The starting design was an 82-residue minibinder, largely helical and rich in arginine, and the prediction could not place it on its target with confidence. That target was a helix-turn-helix domain-containing protein from Acinetobacter, of which the sequence here may be a single domain. All structures and changes in binding described below were predicted by computation, and none was measured.

Target sequence: MLDKKFFNTPLGLKHILAYELYVTHGLYQKDIAKFLGCSNNTVANYVKKLNKYKHLNDFKVLIEAKSDQVKDALIQINNSTNFPIS

Starting binder: SRIRRLFERAMRAAFRLHRRRFRELDQRLMAQMGKKGTISNALAVSYVRQLVSLFKAYVRRKAAIRAKYGMLGAPDEPPDDQ

Structure prediction before any mutation:
């Protein structure tokens, strides 16, 4: 069910970033799209895909394993500018 | 207005450049993956940091565009929701 190898690819990491920035950190999907360099529809699809797994322990473990990378991204963004300034 | 149209054109161009640089980053990292099809945890951390670096550059470019057209007679900072 959960393809762990996928989440160690660039596309898989973008899925995790989109999901965590939206669900955990409350960013608007349009702003996440700008951060990830993709369309709003793409961000919505990424979030929808991962939301199916939110109840799985394996998914919770995966999210925790990537949480430092997500937090690091947020900290560095906040240190350089405010979201969304423009 | 004419200034508003120039500003919006510049902002769209900045976003297109941002998307192009993301595609280039992805292409480079896919090449580094080679036949494995996955990346190490160290490379994943590096990738996320490069995503952040590209986004910081995009934000700085947008700020420069705002300053340029603000110095051309526009208000200092137009509201985001217009």
């Amino acid at each position: 069910m959960l393809d762990k190898k996928f989440f160690n690819t660039p596309l898989g990491l973008k899925h995790i970033l989109a999901y965590e920035l939206y669900v955990t950190h409350g960013l608007y999907q349009k702003d996440i799209a700008k951060f990830l360099g993709c369309s709003n529809n793409t961000v919505a699809n990424y979030v929808k895909k991962l939301n199916k797994y939110k109840h799985l322990n394996d998914f919770k473990v995966l999210i925790e394993a990537k949480s430092d990378q997500v937090k690091d991204a947020l900290i560095q963004i906040n240190n350089s500018t405010n979201f969304p300034i423009s | 207005s004419r200034i508003r149209r120039l500003f919006e054109r510049a902002m769209r161009a900045a976003f297109r450049l941002h998307r192009r640089r993301f595609r280039e980053l992805d292409q480079r990292l896919m090449a580094q993956m080679g036949k494995k099809g996955t990346i190490s945890n160290a490379l994943a951390v590096s990738y996320v940091r490069q995503l952040v670096s590209l986004f910081k550059a995009y934000v700085r470019r947008k700020a420069a565009i705002r300053a340029k057209y603000g110095m051309l007679g526009a208000p200092d900072e137009p509201p985001d929701d217009q």

Each variant carried one mutation in the binder and was compared with the current lead, meaning the best design up to that point.

## Variant 1: A44Q

A44Q, in the binder's second helix, improved the modelled interface, and the variant became the current lead. The binder now took a defined position, with Q44 hydrogen-bonding to target N8 and K66 and resting against target N8 and L13. Alanine offers only a methyl group, so a larger side chain probably helped by reaching the target surface. Because the start had no reliable placement, the contributions of bulk and hydrogen bonding could not be separated here.

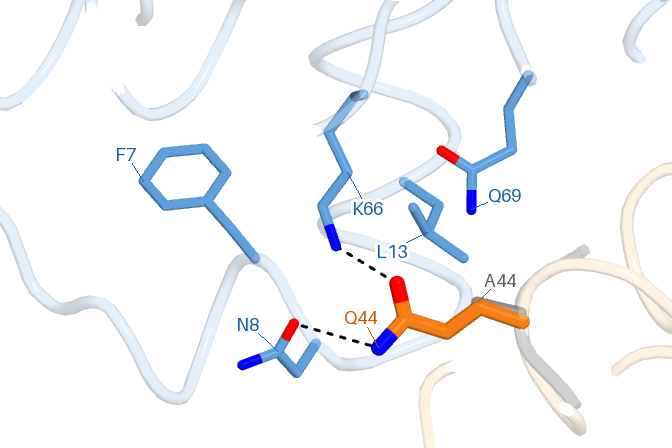
A44Q beside target F7, N8, L13, K66 and Q69, with the old side chain in gray, the new one in orange and target residues in blue. Only one of the repeated predictions is pictured each time, with dashes for its possible hydrogen bonds; the discussion ignores those that don't recur across predictions.

## Variant 2: D26Q

In the first helix, D26Q was predicted to destabilize the complex and was not kept. Binder D26 had formed a salt bridge with target K14, and with glutamine in its place the binder no longer docked convincingly. Glutamine can accept a hydrogen bond from lysine but has no negative charge, which suggested that the charge pairing mattered.

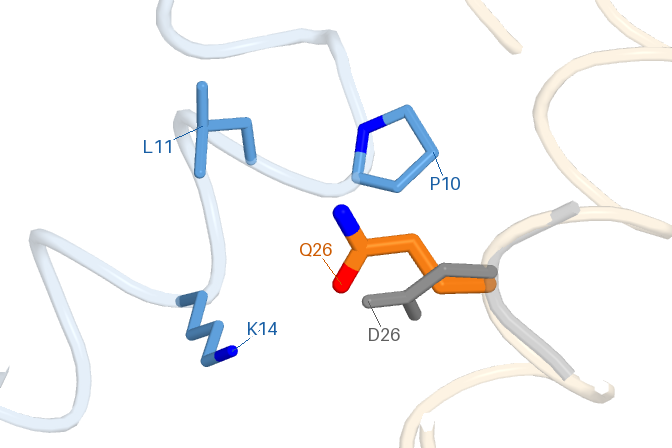
D26Q shown with target P10, L11 and K14.

## Variant 3: H18W

Predicted affinity fell with H18W, also in the first helix, so the lead retained histidine. H18 had made a hydrogen bond to the backbone of target K34, whereas the tryptophan variant had no dependable placement. A bond to the backbone demands a particular distance and angle. Tryptophan also has a ring NH, but its much larger ring system may have been unable to present it in the same spot.

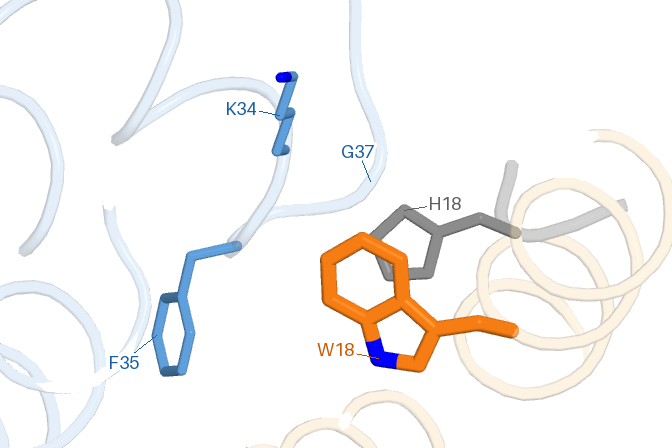
H18W next to target K34, F35 and G37.

## Variant 4: V52Q

V52Q, in the second helix, was predicted to be deleterious and was dropped. The valine had lain against target F35 and Q76, and after the mutation the binder's position became uncertain. A compact hydrocarbon side chain suits the surface of a phenylalanine ring. The longer, polar glutamine probably fitted less well, since burying an amide is costly unless it finds hydrogen-bond partners.

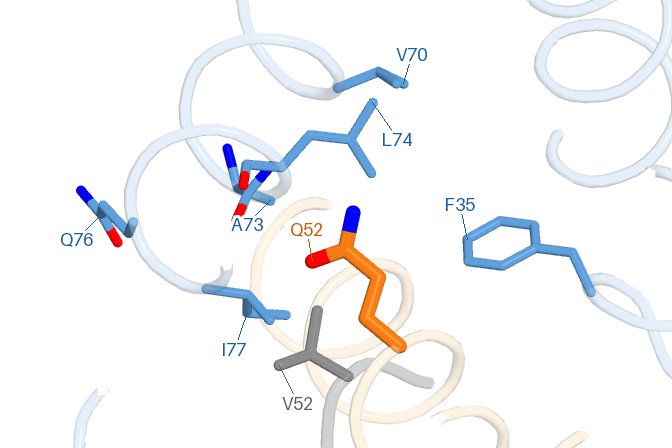
V52Q among target F35, V70, A73, L74, Q76 and I77.

## Variant 5: V45S

The modelled interface deteriorated with V45S, in the second helix, and the lead was unchanged. V45 had only grazed target Q69, yet the serine variant could not be placed reliably. So faint a contact did not explain the result. Serine may have removed useful nonpolar bulk beside binder Q44, but that remained a guess.

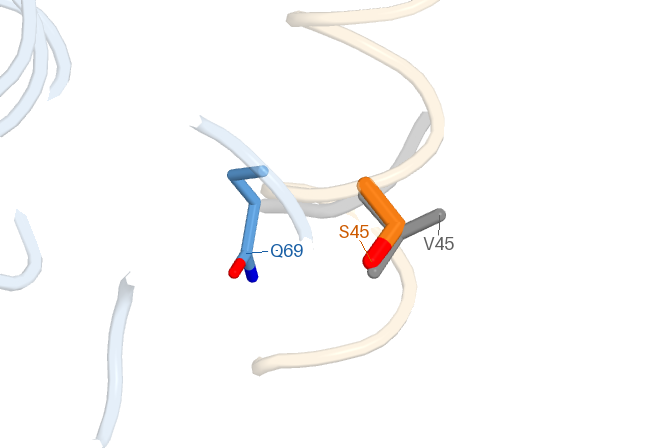
V45S and the nearby target residue Q69.

## Variant 6: D26I

D26I was predicted to destabilize the complex severely, and aspartate stayed. The salt bridge to target K14 was again removed, and again no trustworthy arrangement emerged. Isoleucine offers a lysine neither a charge nor a hydrogen bond, which may be why it fared worse than glutamine. Both substitutions pointed to a need for an acidic side chain at this position.

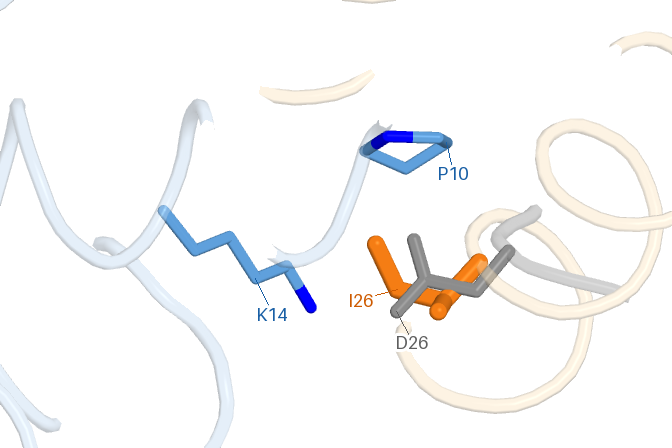
D26I with target P10 and K14, the variant superimposed on the earlier design's pose.

## Variant 7: Q44V

Q44V was predicted to be neutral, so the lead kept glutamine. Valine gave up the hydrogen bonds to target N8 and K66, along with the packing against N8 and L13, and leaned on target Q69 instead. Elsewhere, binder I39 gained packing against target N8, and binder N41 gained a hydrogen bond to target Q69. Binder F22 lost touch with target G37, as did binder T38 with target K5 and N8.

The glutamine's hydrogen bonds were therefore replaceable. A reading consistent with alanine, glutamine and valine was that position 44 needed enough bulk to meet the target, and that different sets of contacts could then serve about equally.

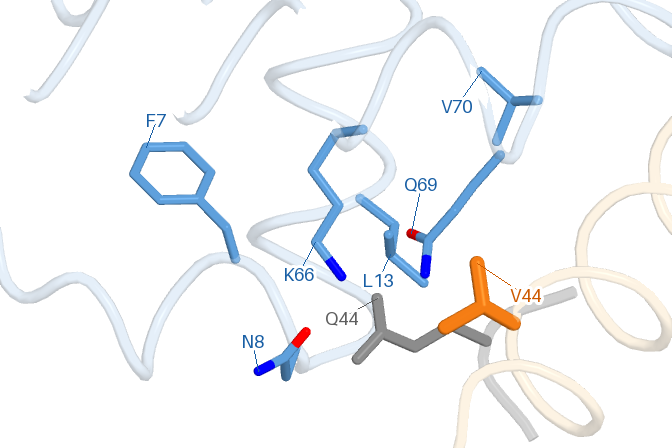
Q44V surrounded by target F7, N8, L13, K66, Q69 and V70.

## Variant 8: Q82Y

At the binder's C-terminus, Q82Y left predicted affinity about where it was and was not adopted. Neither glutamine nor tyrosine made a persistent contact with the target. Binder V48 picked up target L13 while binder Q44 stopped packing against target N8, with no evident net effect. An aromatic ring probably had little to offer on a tail that did not engage the target.

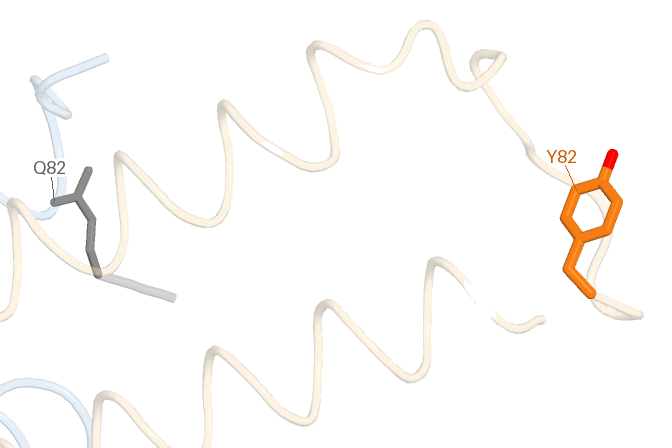
Q82Y with the old binder superimposed on the new pose and no target residue near enough to be drawn.

## Variant 9: I39L

With I39L, in the loop between the helices, predicted affinity rose sharply, and this variant became the current lead. Both residues made a backbone-to-backbone hydrogen bond with target N8, but leucine also packed against target P10. The two side chains are isomers, with isoleucine branching next to the backbone and leucine one carbon farther out. That shift plausibly let leucine cover the nonpolar proline ring while preserving the hydrogen bond.

The changes extended across the interface. Binder V45, V52 and D76 gained contacts with target Q69, A73 and K34, respectively, while binder L29, F55 and Y58 lost theirs with target P10, S80 and K34. Some of the benefit may thus have come from a resettling of the whole binder.

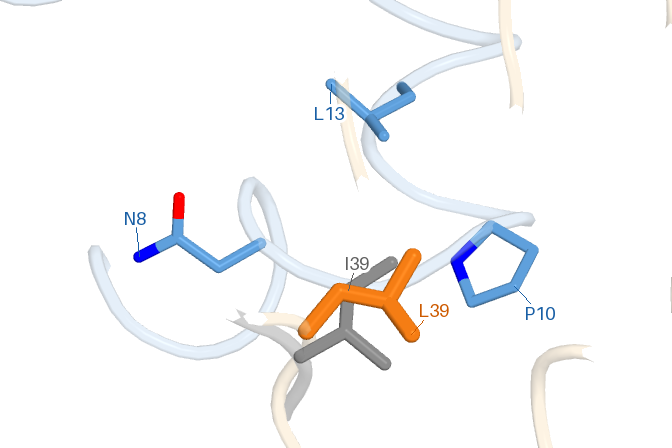
I39L alongside target N8, P10 and L13.

## Variant 10: F15R

The modelled interface was about as good after F15R, in the first helix, and the mutation was not carried forward. Phenylalanine had rested on target G37, whereas arginine found no lasting partner. Binder E77 meanwhile came into contact with target K34. Either the ring's contact contributed little or the new one made up for it.

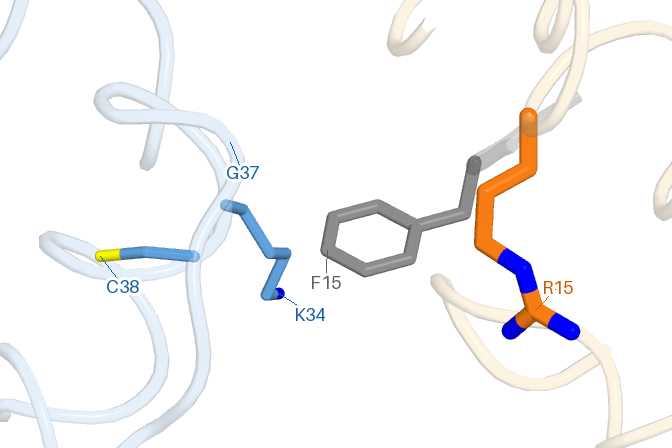
F15R near target K34, G37 and C38.

## Variant 11: L39Y

L39Y was predicted to be strongly deleterious, and leucine remained in the lead. Where leucine had combined a backbone hydrogen bond to target N8 with packing against target P10, tyrosine left the binder without a credible docking position. Its rigid ring and polar hydroxyl may have been too much for this space. Taken with isoleucine, the result suggested a site sensitive to shape and best served by a medium-sized aliphatic side chain.

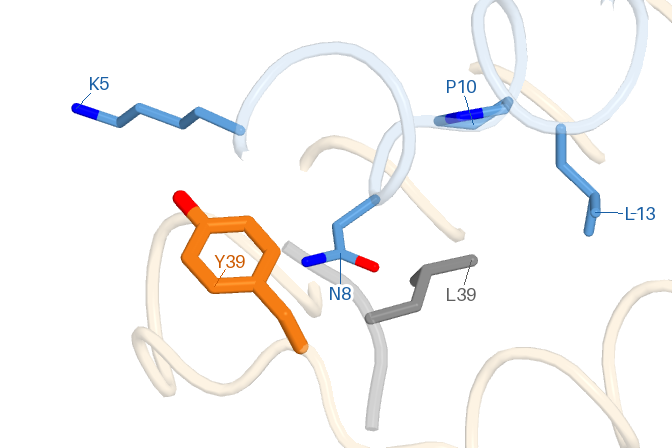
L39Y shown with target K5, N8, P10 and L13.

## Variant 12: T38V

In the same loop, T38V was predicted neither to stabilize nor to destabilize the complex, and threonine was retained. Both side chains lay against target K5 and N8. Valine has nearly the shape of threonine, with a methyl group in place of the hydroxyl, so the comparison suggested that the hydroxyl added little.

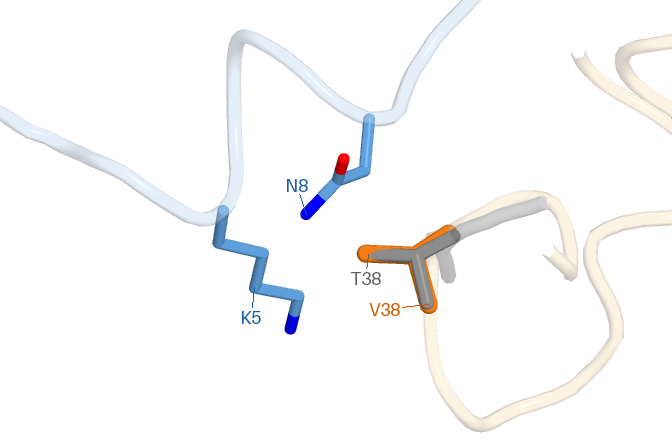
T38V beside target K5 and N8.

## Variant 13: F22V

F22V, in the first helix, improved the modelled interface greatly and joined A44Q and I39L in the current lead. Phenylalanine had packed against target F35, L36 and G37, while valine merely brushed target K14 and L36. At the same time, binder H18 gained a hydrogen bond to the backbone of target F35, and binder E77 formed a salt bridge with target K34.

One interpretation was that the bulky ring had propped the surfaces apart, and that trimming it let polar groups elsewhere reach their partners. A residue can touch the target extensively and still limit the overall fit.

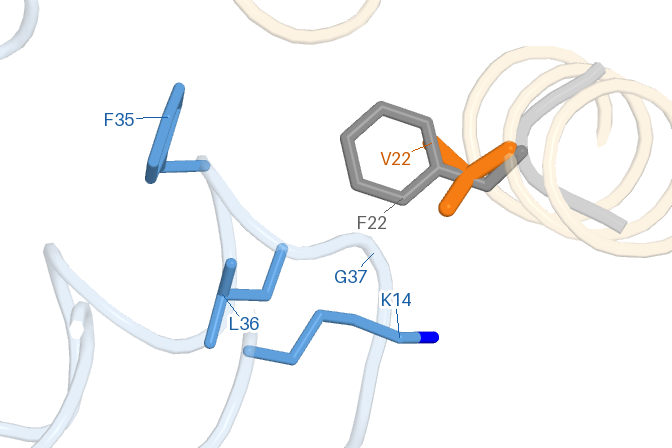
F22V with target K14, F35, L36 and G37.

## Variant 14: Y58F

Predicted affinity held steady with Y58F, in the second helix, and the lead kept tyrosine. Y58 had lain against target K34 in the current lead, whereas phenylalanine made only glancing contact with it. Neither the hydroxyl nor the closer packing appeared to count for much.

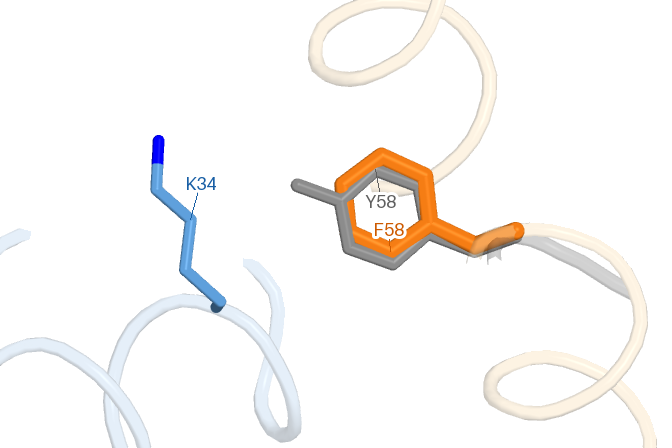
Y58F next to target K34.

## Variant 15: V48M

V48M, also in the second helix, was predicted to be neutral and was set aside. Valine had contacted target L17, and the longer methionine reached target L13 and Q69 as well, while binder V45 lost its contact with Q69. This largely hydrophobic patch seemed to accept either nonpolar side chain, with methionine perhaps taking over surface that its neighbour had already covered.

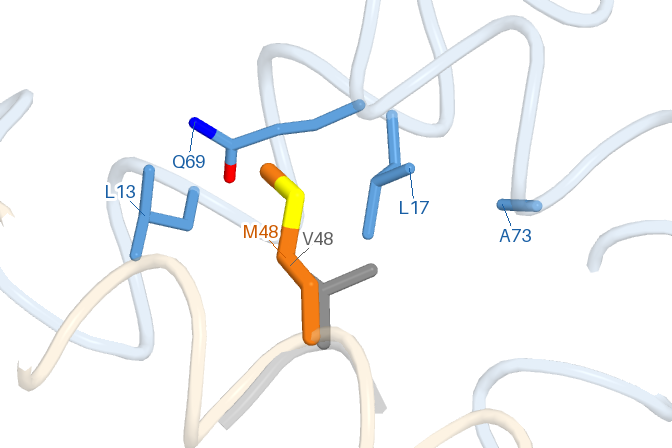
V48M among target L13, L17, Q69 and A73.

## Variant 16: K56H

K56H, in the second helix, made no appreciable difference to predicted affinity, so lysine stayed. K56 had both hydrogen-bonded to and packed against target Q76, whereas histidine made no consistent contact. The lost contacts did not account for the unchanged result, although a hydrogen bond from a flexible lysine often yields little because water can take its place.

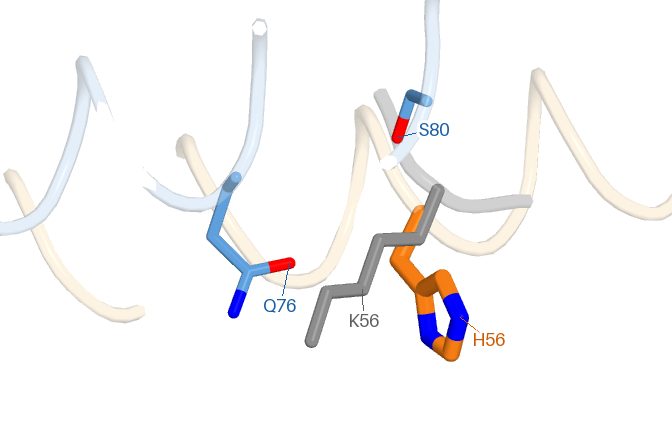
K56H near target Q76 and S80.

## The best design and what the target favors

The best design overall was variant 13, A44Q/I39L/F22V relative to the start. Its modelled interface was far better than that of the starting design and was predicted with confidence.

Final binder: SRIRRLFERAMRAAFRLHRRRVRELDQRLMAQMGKKGTLSNALQVSYVRQLVSLFKAYVRRKAAIRAKYGMLGAPDEPPDDQ

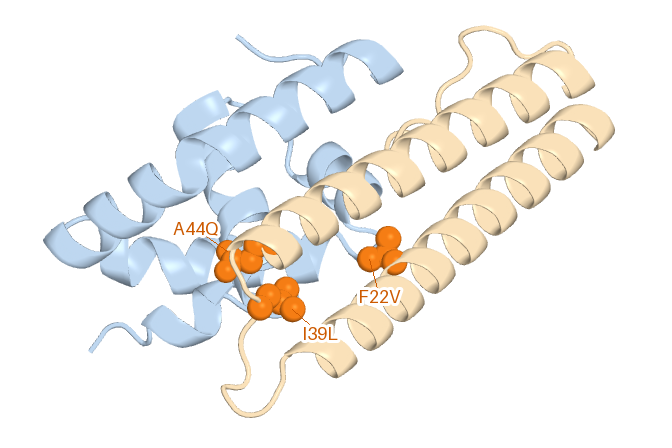
The whole final complex, with the target in pale blue, the binder in pale orange and the side chains of A44Q/I39L/F22V as orange spheres.

The predictions favored a binder that laid nonpolar and aromatic side chains over the target's hydrophobic surface. In the second helix, binder Y47 covered target P10 and L13, binder V48 met target L17, and binder L51, V52 and F55 gathered around target F35. Of these, only positions 48 and 52 were varied: the former tolerated methionine, and the latter preferred valine to glutamine. In the connecting loop, leucine was the favored residue at binder position 39, packing against target P10 while its backbone bonded to target N8.

Around that surface, the predictions favored aspartate at binder position 26 opposite target K14, and histidine at 18 for the backbone of target K34 and F35. They also favored a side chain larger than alanine at 44, whether glutamine or valine, and a small one such as valine at 22, which came with a salt bridge from binder E77 to target K34. Binder positions 15, 38, 56, 58 and 82 were indifferent to the one substitution tried at each. The features to avoid in the binder, according to the predictions, were bulky aromatic rings at 18, 22 and 39, polar replacements for the valines at 45 and 52, and loss of the negative charge at 26.